Minibinder variants against a Gossypium pentacotripeptide-repeat region

An arginine on one target helix met an aspartate, a lysine and a phenylalanine of the starting binder all at once. The target was the pentacotripeptide-repeat region of a PRORP domain-containing protein from Gossypium. Nothing was assayed: all structures and effects on binding were model predictions.

Target sequence: MKALNLAPTIVTYNTLISGYSQVGKSEMSNRLYEDMLKNGVKADILTYNALILGLCKEGKTKKAAYLVKELDKDNLVPNASTFSALISGQCVRKNSDRAFQLYKTMIRSGFHPNENTYGMLISTLCKNEDFDGAVQVLNDMMIDQWFPTLVLCLSCTRGSANVLKINWQ

Starting binder, 84 residues: MEEEMEEVFEEMKEEIKTANEEELDEMLKKVFRVFRKLMRRELRKKGKSKKGRAKIRKEAHLLEIRFGLKVLLFHDDHDDNDND

The binder's helix 2 lay against that arginine, target R108. Helix 3 crossed a hydrophobic patch around target F83, and an acidic tail reached target K62. Each design was compared with its parent, the best design up to that point. All mutations were in the binder.

1. K29E reversed the charge of a helix 2 lysine that lay against the similarly charged target R108. Computed binding hardly moved, and the parent was kept. E29 formed a salt bridge with R108, but binder D25 lost its bridge to that arginine, and binder E21 its bridge to target R98. The gain and losses may have cancelled.

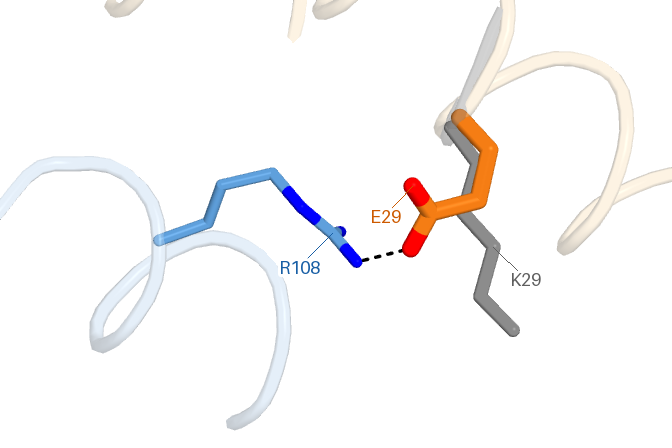
K29E beside target R108, with the old side chain gray, the new one orange and target residues blue. The close-ups each come from a single predicted structure, whose polar contacts are dashed; the description keeps to bonds found in a majority of the models.

2. N83Y replaced a tail asparagine that only grazed target R93. The design ranked level with the parent and was set aside. The tyrosine rested against R93, but a contact made from a probably flexible tail seemed to add little.

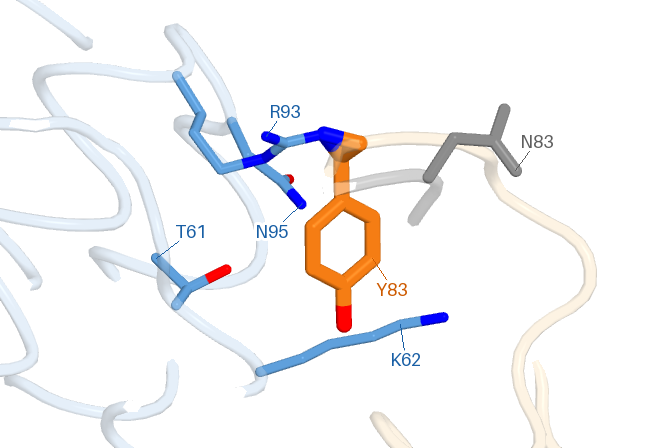
N83Y near target T61, K62, R93 and N95, with the old binder laid onto the new pose.

3. D25P removed a helix 2 aspartate that formed salt bridges with target K104 and R108. It was predicted to weaken binding and was dropped. No reliable bound structure emerged. Losing the acid beside these basic residues was a plausible cause, perhaps compounded by backbone strain from proline.

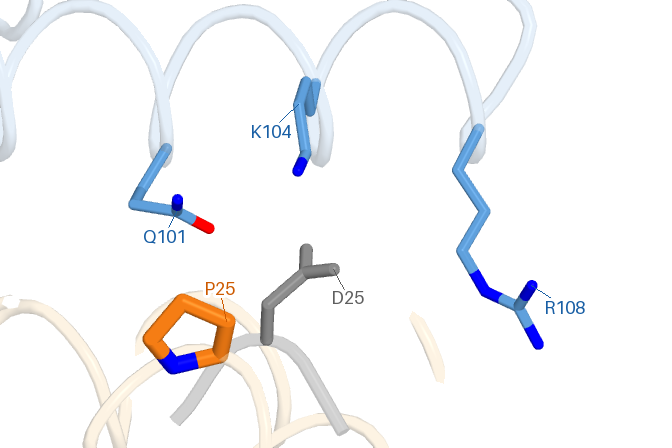
D25P with target Q101, K104 and R108.

4. D76K put lysine in place of a helix 3 aspartate salt-bridged to target R98. The ranking stayed about the same, and the parent remained. K76 only brushed R98, and binder E21 lost its bonds to target R98 and Q101. In possible compensation, binder L69 reached target V68, and binder L72 gained a backbone hydrogen bond to R98.

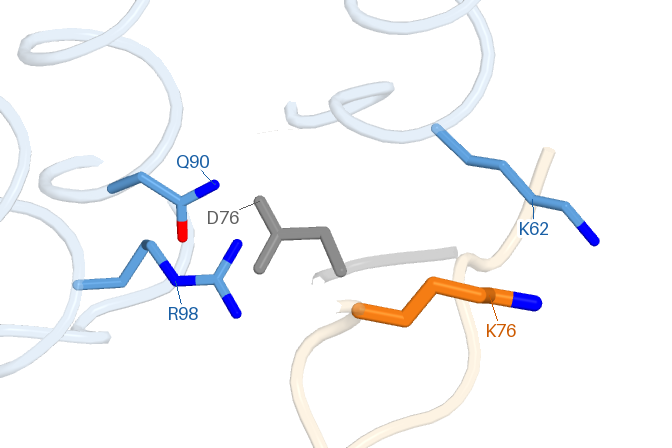
D76K with target K62, Q90 and R98.

5. F32D exchanged a helix 2 phenylalanine lying against target R108 for aspartate. Computed binding went down, so F32 stayed. The binder could not be placed with confidence. A short, charged side chain probably suited this spot less than a broad nonpolar ring, even beside an arginine.

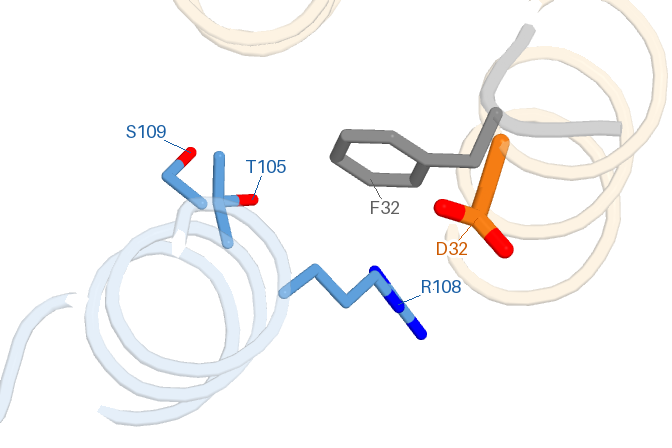
F32D with target T105, R108 and S109.

6. L28P changed a helix 2 leucine in glancing contact with target Q101, T105 and R108. Predicted binding was essentially unaltered, and the mutation was not retained. P28 skimmed T105 and R108, binder L69 gained target V68, and R108 lost its bridge to binder D25 and its packing with binder F32. The contacts did not explain why a helical proline was tolerated here.

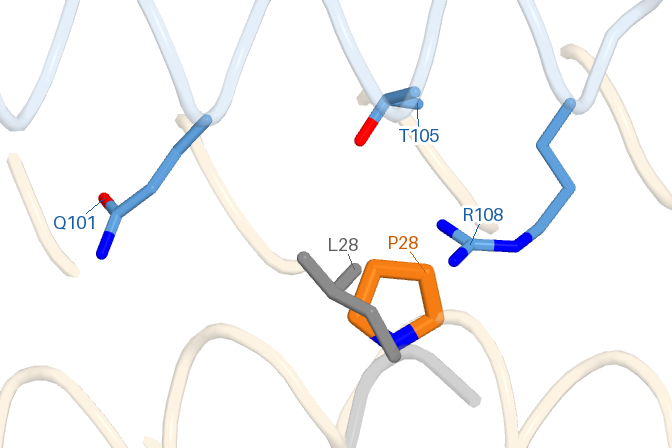
L28P with target Q101, T105 and R108.

7. D25N and L69W came together, neutralizing the partner of target K104 and R108 and enlarging a helix 3 leucine seated on target P78, F83 and L86. The pair ranked worse and was discarded. The model gave no dependable complex. Lost charge pairing, crowding by tryptophan or both could have been responsible.

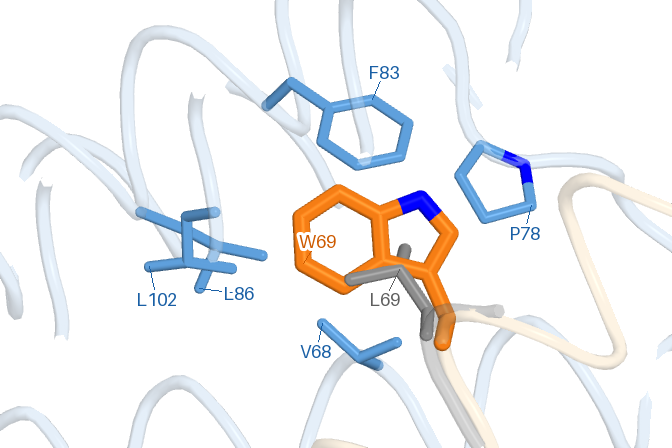
L69W laid onto the parent's pose, among target V68, P78, F83, L86 and L102.

8. D77I replaced a helix 3 aspartate that formed a salt bridge with target K69. Computed binding went up sharply, and this design became the parent. I77 nestled against target A65 and Y66. In the binder's tail, D79 gained a backbone hydrogen bond to target K62 and D84 reached target K60. Target R108 lost both its bridge to binder D25 and its proximity to the charge of binder K29. Covering the nonpolar alanine and tyrosine surface was apparently worth much more than the old ion pair.

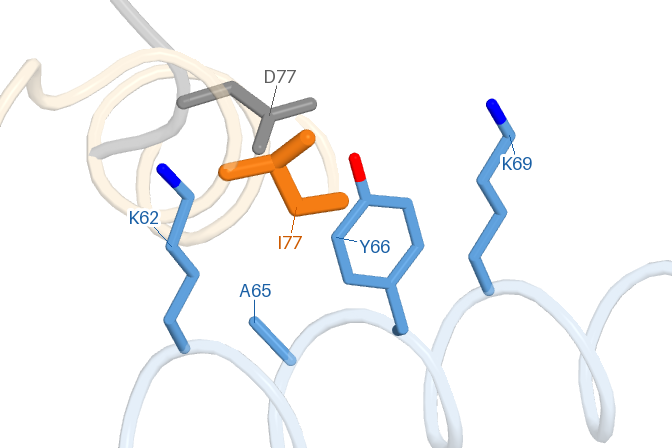
D77I with target K62, A65, Y66 and K69.

9. L69F introduced an aromatic ring where leucine met target P78, F83 and L86. It was predicted to destabilize the complex greatly and was rejected. No trustworthy binding arrangement was found. Since phenylalanine is also hydrophobic, size or shape was the likelier problem.

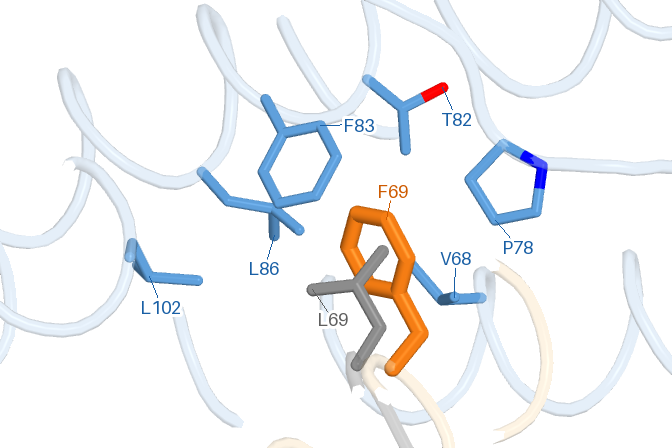
L69F with target V68, P78, T82, F83, L86 and L102.

10. E21D shortened a helix 2 glutamate that sat against target D97 and made a backbone hydrogen bond to target Q101. The design ranked about even with the parent, which was kept. D21 made the same contacts, so any repulsion from D97 presumably persisted.

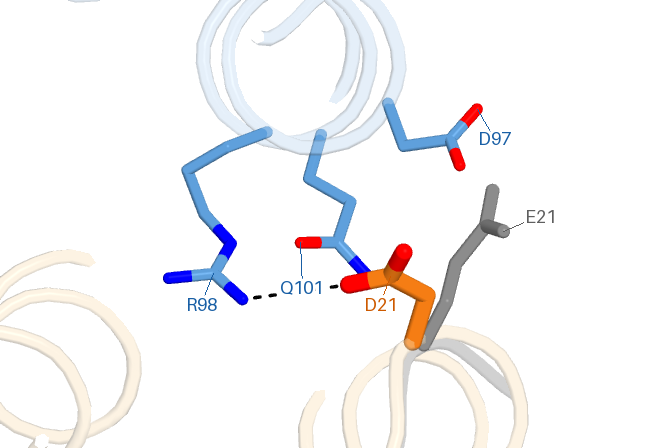
E21D with target D97, R98 and Q101.

11. K29Y and L72S altered a lysine with no consistent target contact in this parent and a helix 3 leucine that touched target Q101 and L102, with a backbone hydrogen bond to target R98. The design ranked far lower, and neither mutation was kept. Its placement on the target was uncertain. Losing the leucine's nonpolar bulk seemed the likelier cause, but neither mutation was tested alone.

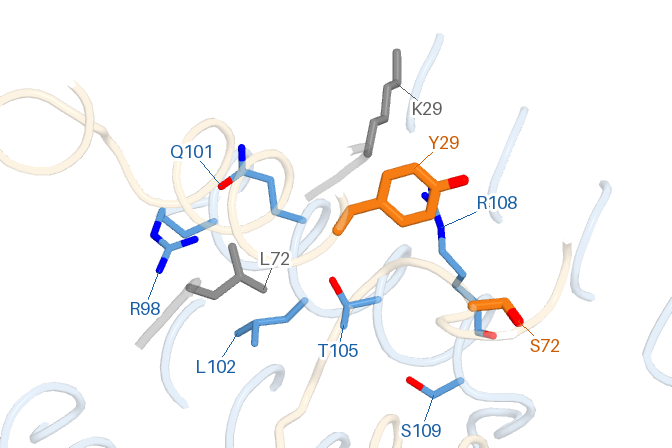
L72S and K29Y laid onto the parent's pose, near target R98, Q101, L102, T105, R108 and S109.

12. D76A trimmed the aspartate paired with target R98 to a methyl side chain. The mutation was predicted to strengthen binding and was carried forward. A76 sat against R98. Binder E64 gained a salt bridge to target R108, binder L73 reached target L86, and binder I77 made a backbone hydrogen bond to target K62. Small, helix-favoring alanine may have let helix 3 settle in a way that neither aspartate nor lysine allowed.

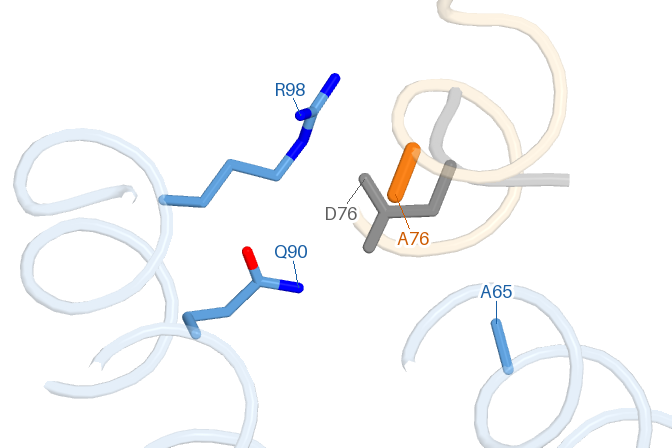
D76A with target A65, Q90 and R98.

13. E21N and L62E changed the glutamate beside target D97 and a helix 3 leucine touching target V77. Together they ranked higher, giving a new parent. N21 hydrogen-bonded to D97 and made a backbone hydrogen bond to target Q101, while E62 still leaned on V77. Replacing repulsion with a hydrogen bond could explain the gain, and would fit the neutral result of E21D, but the contribution of each mutation was not separated.

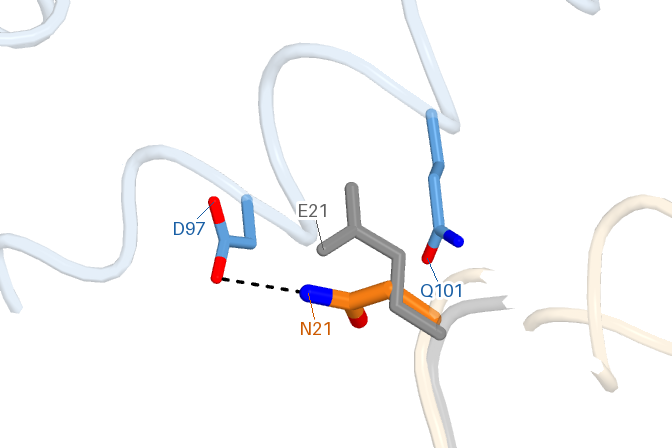
E21N with target D97 and Q101.

14. I77F enlarged the isoleucine that covered target A65 and Y66 and made a backbone hydrogen bond to target K62. Computed binding fell, and I77 stayed. The ring touched target T61, K62 and A65 but left Y66. Binder A76 gained a backbone hydrogen bond to target R98, while binder N21, H75 and D79 lost hydrogen bonds to target Q101, R98 and K62, respectively. The bulkier side chain probably shifted the binder's seating.

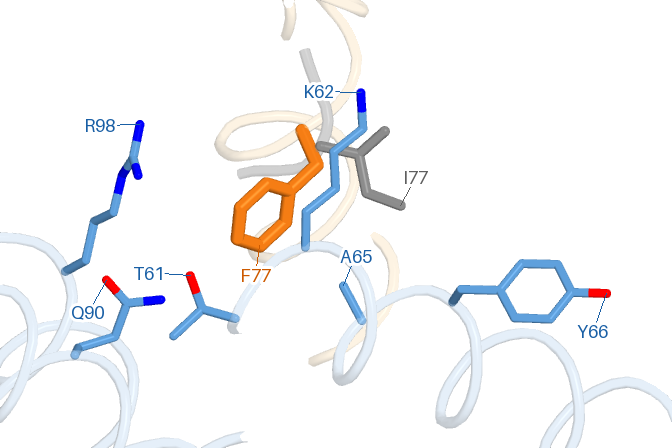
I77F with target T61, K62, A65, Y66, Q90 and R98.

15. L28V shortened the helix 2 leucine, which in this parent scarcely reached target T105. The change was predicted to stabilize the complex and joined the parent. V28 fitted against T105, binder D25 regained its bridge to target R108, and binder K29 returned to that arginine despite their like charges. The compact valine may have let helix 2 sit closer, an effect not seen with proline.

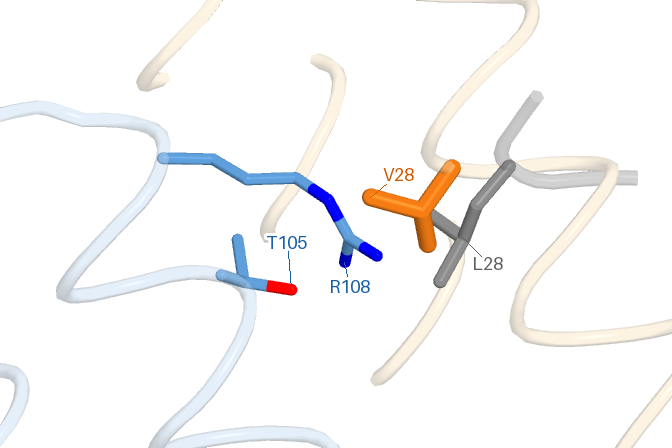
L28V with target T105 and R108.

16. L69F was made again, now in a parent whose leucine contacted target V68, P78, F83 and L86. It ranked worse and was not adopted. This time the complex could be modelled: F69 kept P78, F83 and L86 but traded V68 for target T82. Binder I65 lost target F83, while binder R66 gained a hydrogen bond to target N75. The ring seemed to disturb neighboring packing, consistent with both earlier aromatic variants at this position.

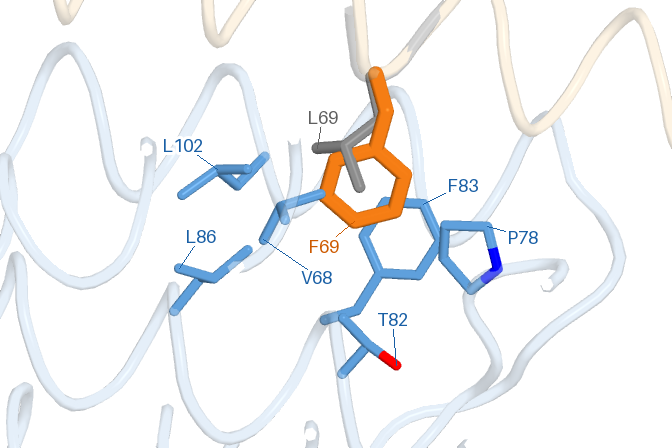
L69F among target V68, P78, T82, F83, L86 and L102.

17. D84S replaced the terminal aspartate, which touched target K60 and K62 and hydrogen-bonded to the backbone of target T61, K62 and K63. Computed binding held steady, and the parent stood. S84 hydrogen-bonded to T61 and the K62 backbone and lay against T61 and target R93. Binder D82 gained packing with K62, while binder N83 lost its backbone hydrogen bond to R93. The tail apparently exchanged one set of contacts for a comparable one.

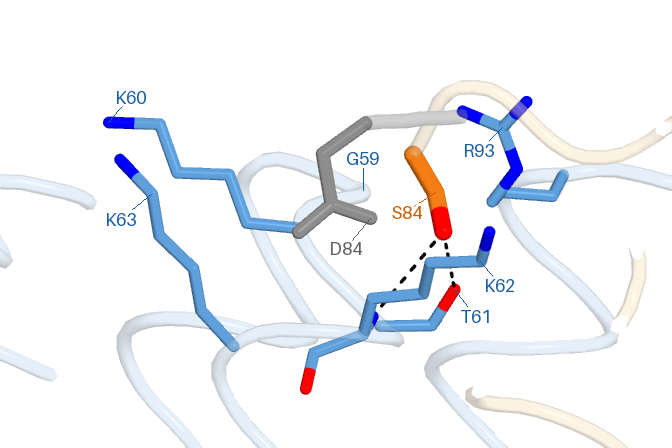
D84S with target G59, K60, T61, K62, K63 and R93.

The best design overall was design 15, which carried E21N, L28V, L62E, D76A and D77I and ranked far better than the start.

Final sequence: MEEEMEEVFEEMKEEIKTANNEELDEMVKKVFRVFRKLMRRELRKKGKSKKGRAKIRKEAHELEIRFGLKVLLFHAIHDDNDND

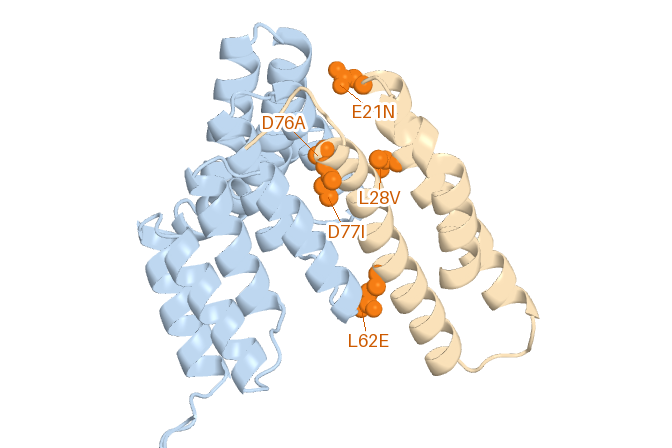
The final complex, with the target pale blue, the binder pale orange and side chains that differ from the start as orange spheres.

For this target, the predictions favored a binder with a stripe of medium-sized aliphatic side chains along helix 3. Binder I65 and L69 covered the patch around target P78 and F83, L72 met target L102, and L73 met target A65 and V68. Binder I77, on target A65 and Y66, brought the largest predicted gain. At binder position 76, against target R98, alanine was favored over either charged residue tried.

On helix 2, the favored arrangement placed a neutral amide at position 21 beside target D97, an acid at 25 facing target K104 and R108, valine at 28 against target T105, and phenylalanine at 32 over target R108 and S109. Binder H61, R66 and H75 added polar contacts with target S109, D72 and R98, respectively. The tail followed the basic surface around target K62 and R93 and tolerated the changes tried at its tip.

The predictions disfavored aromatic rings at binder positions 69 and 77, proline at 25, aspartate at 32 and, less certainly, serine at 72. Salt bridges alone were a poor guide: adding one at position 29 left computed binding about the same, whereas giving them up at 76 and 77 for well-fitting nonpolar side chains raised it.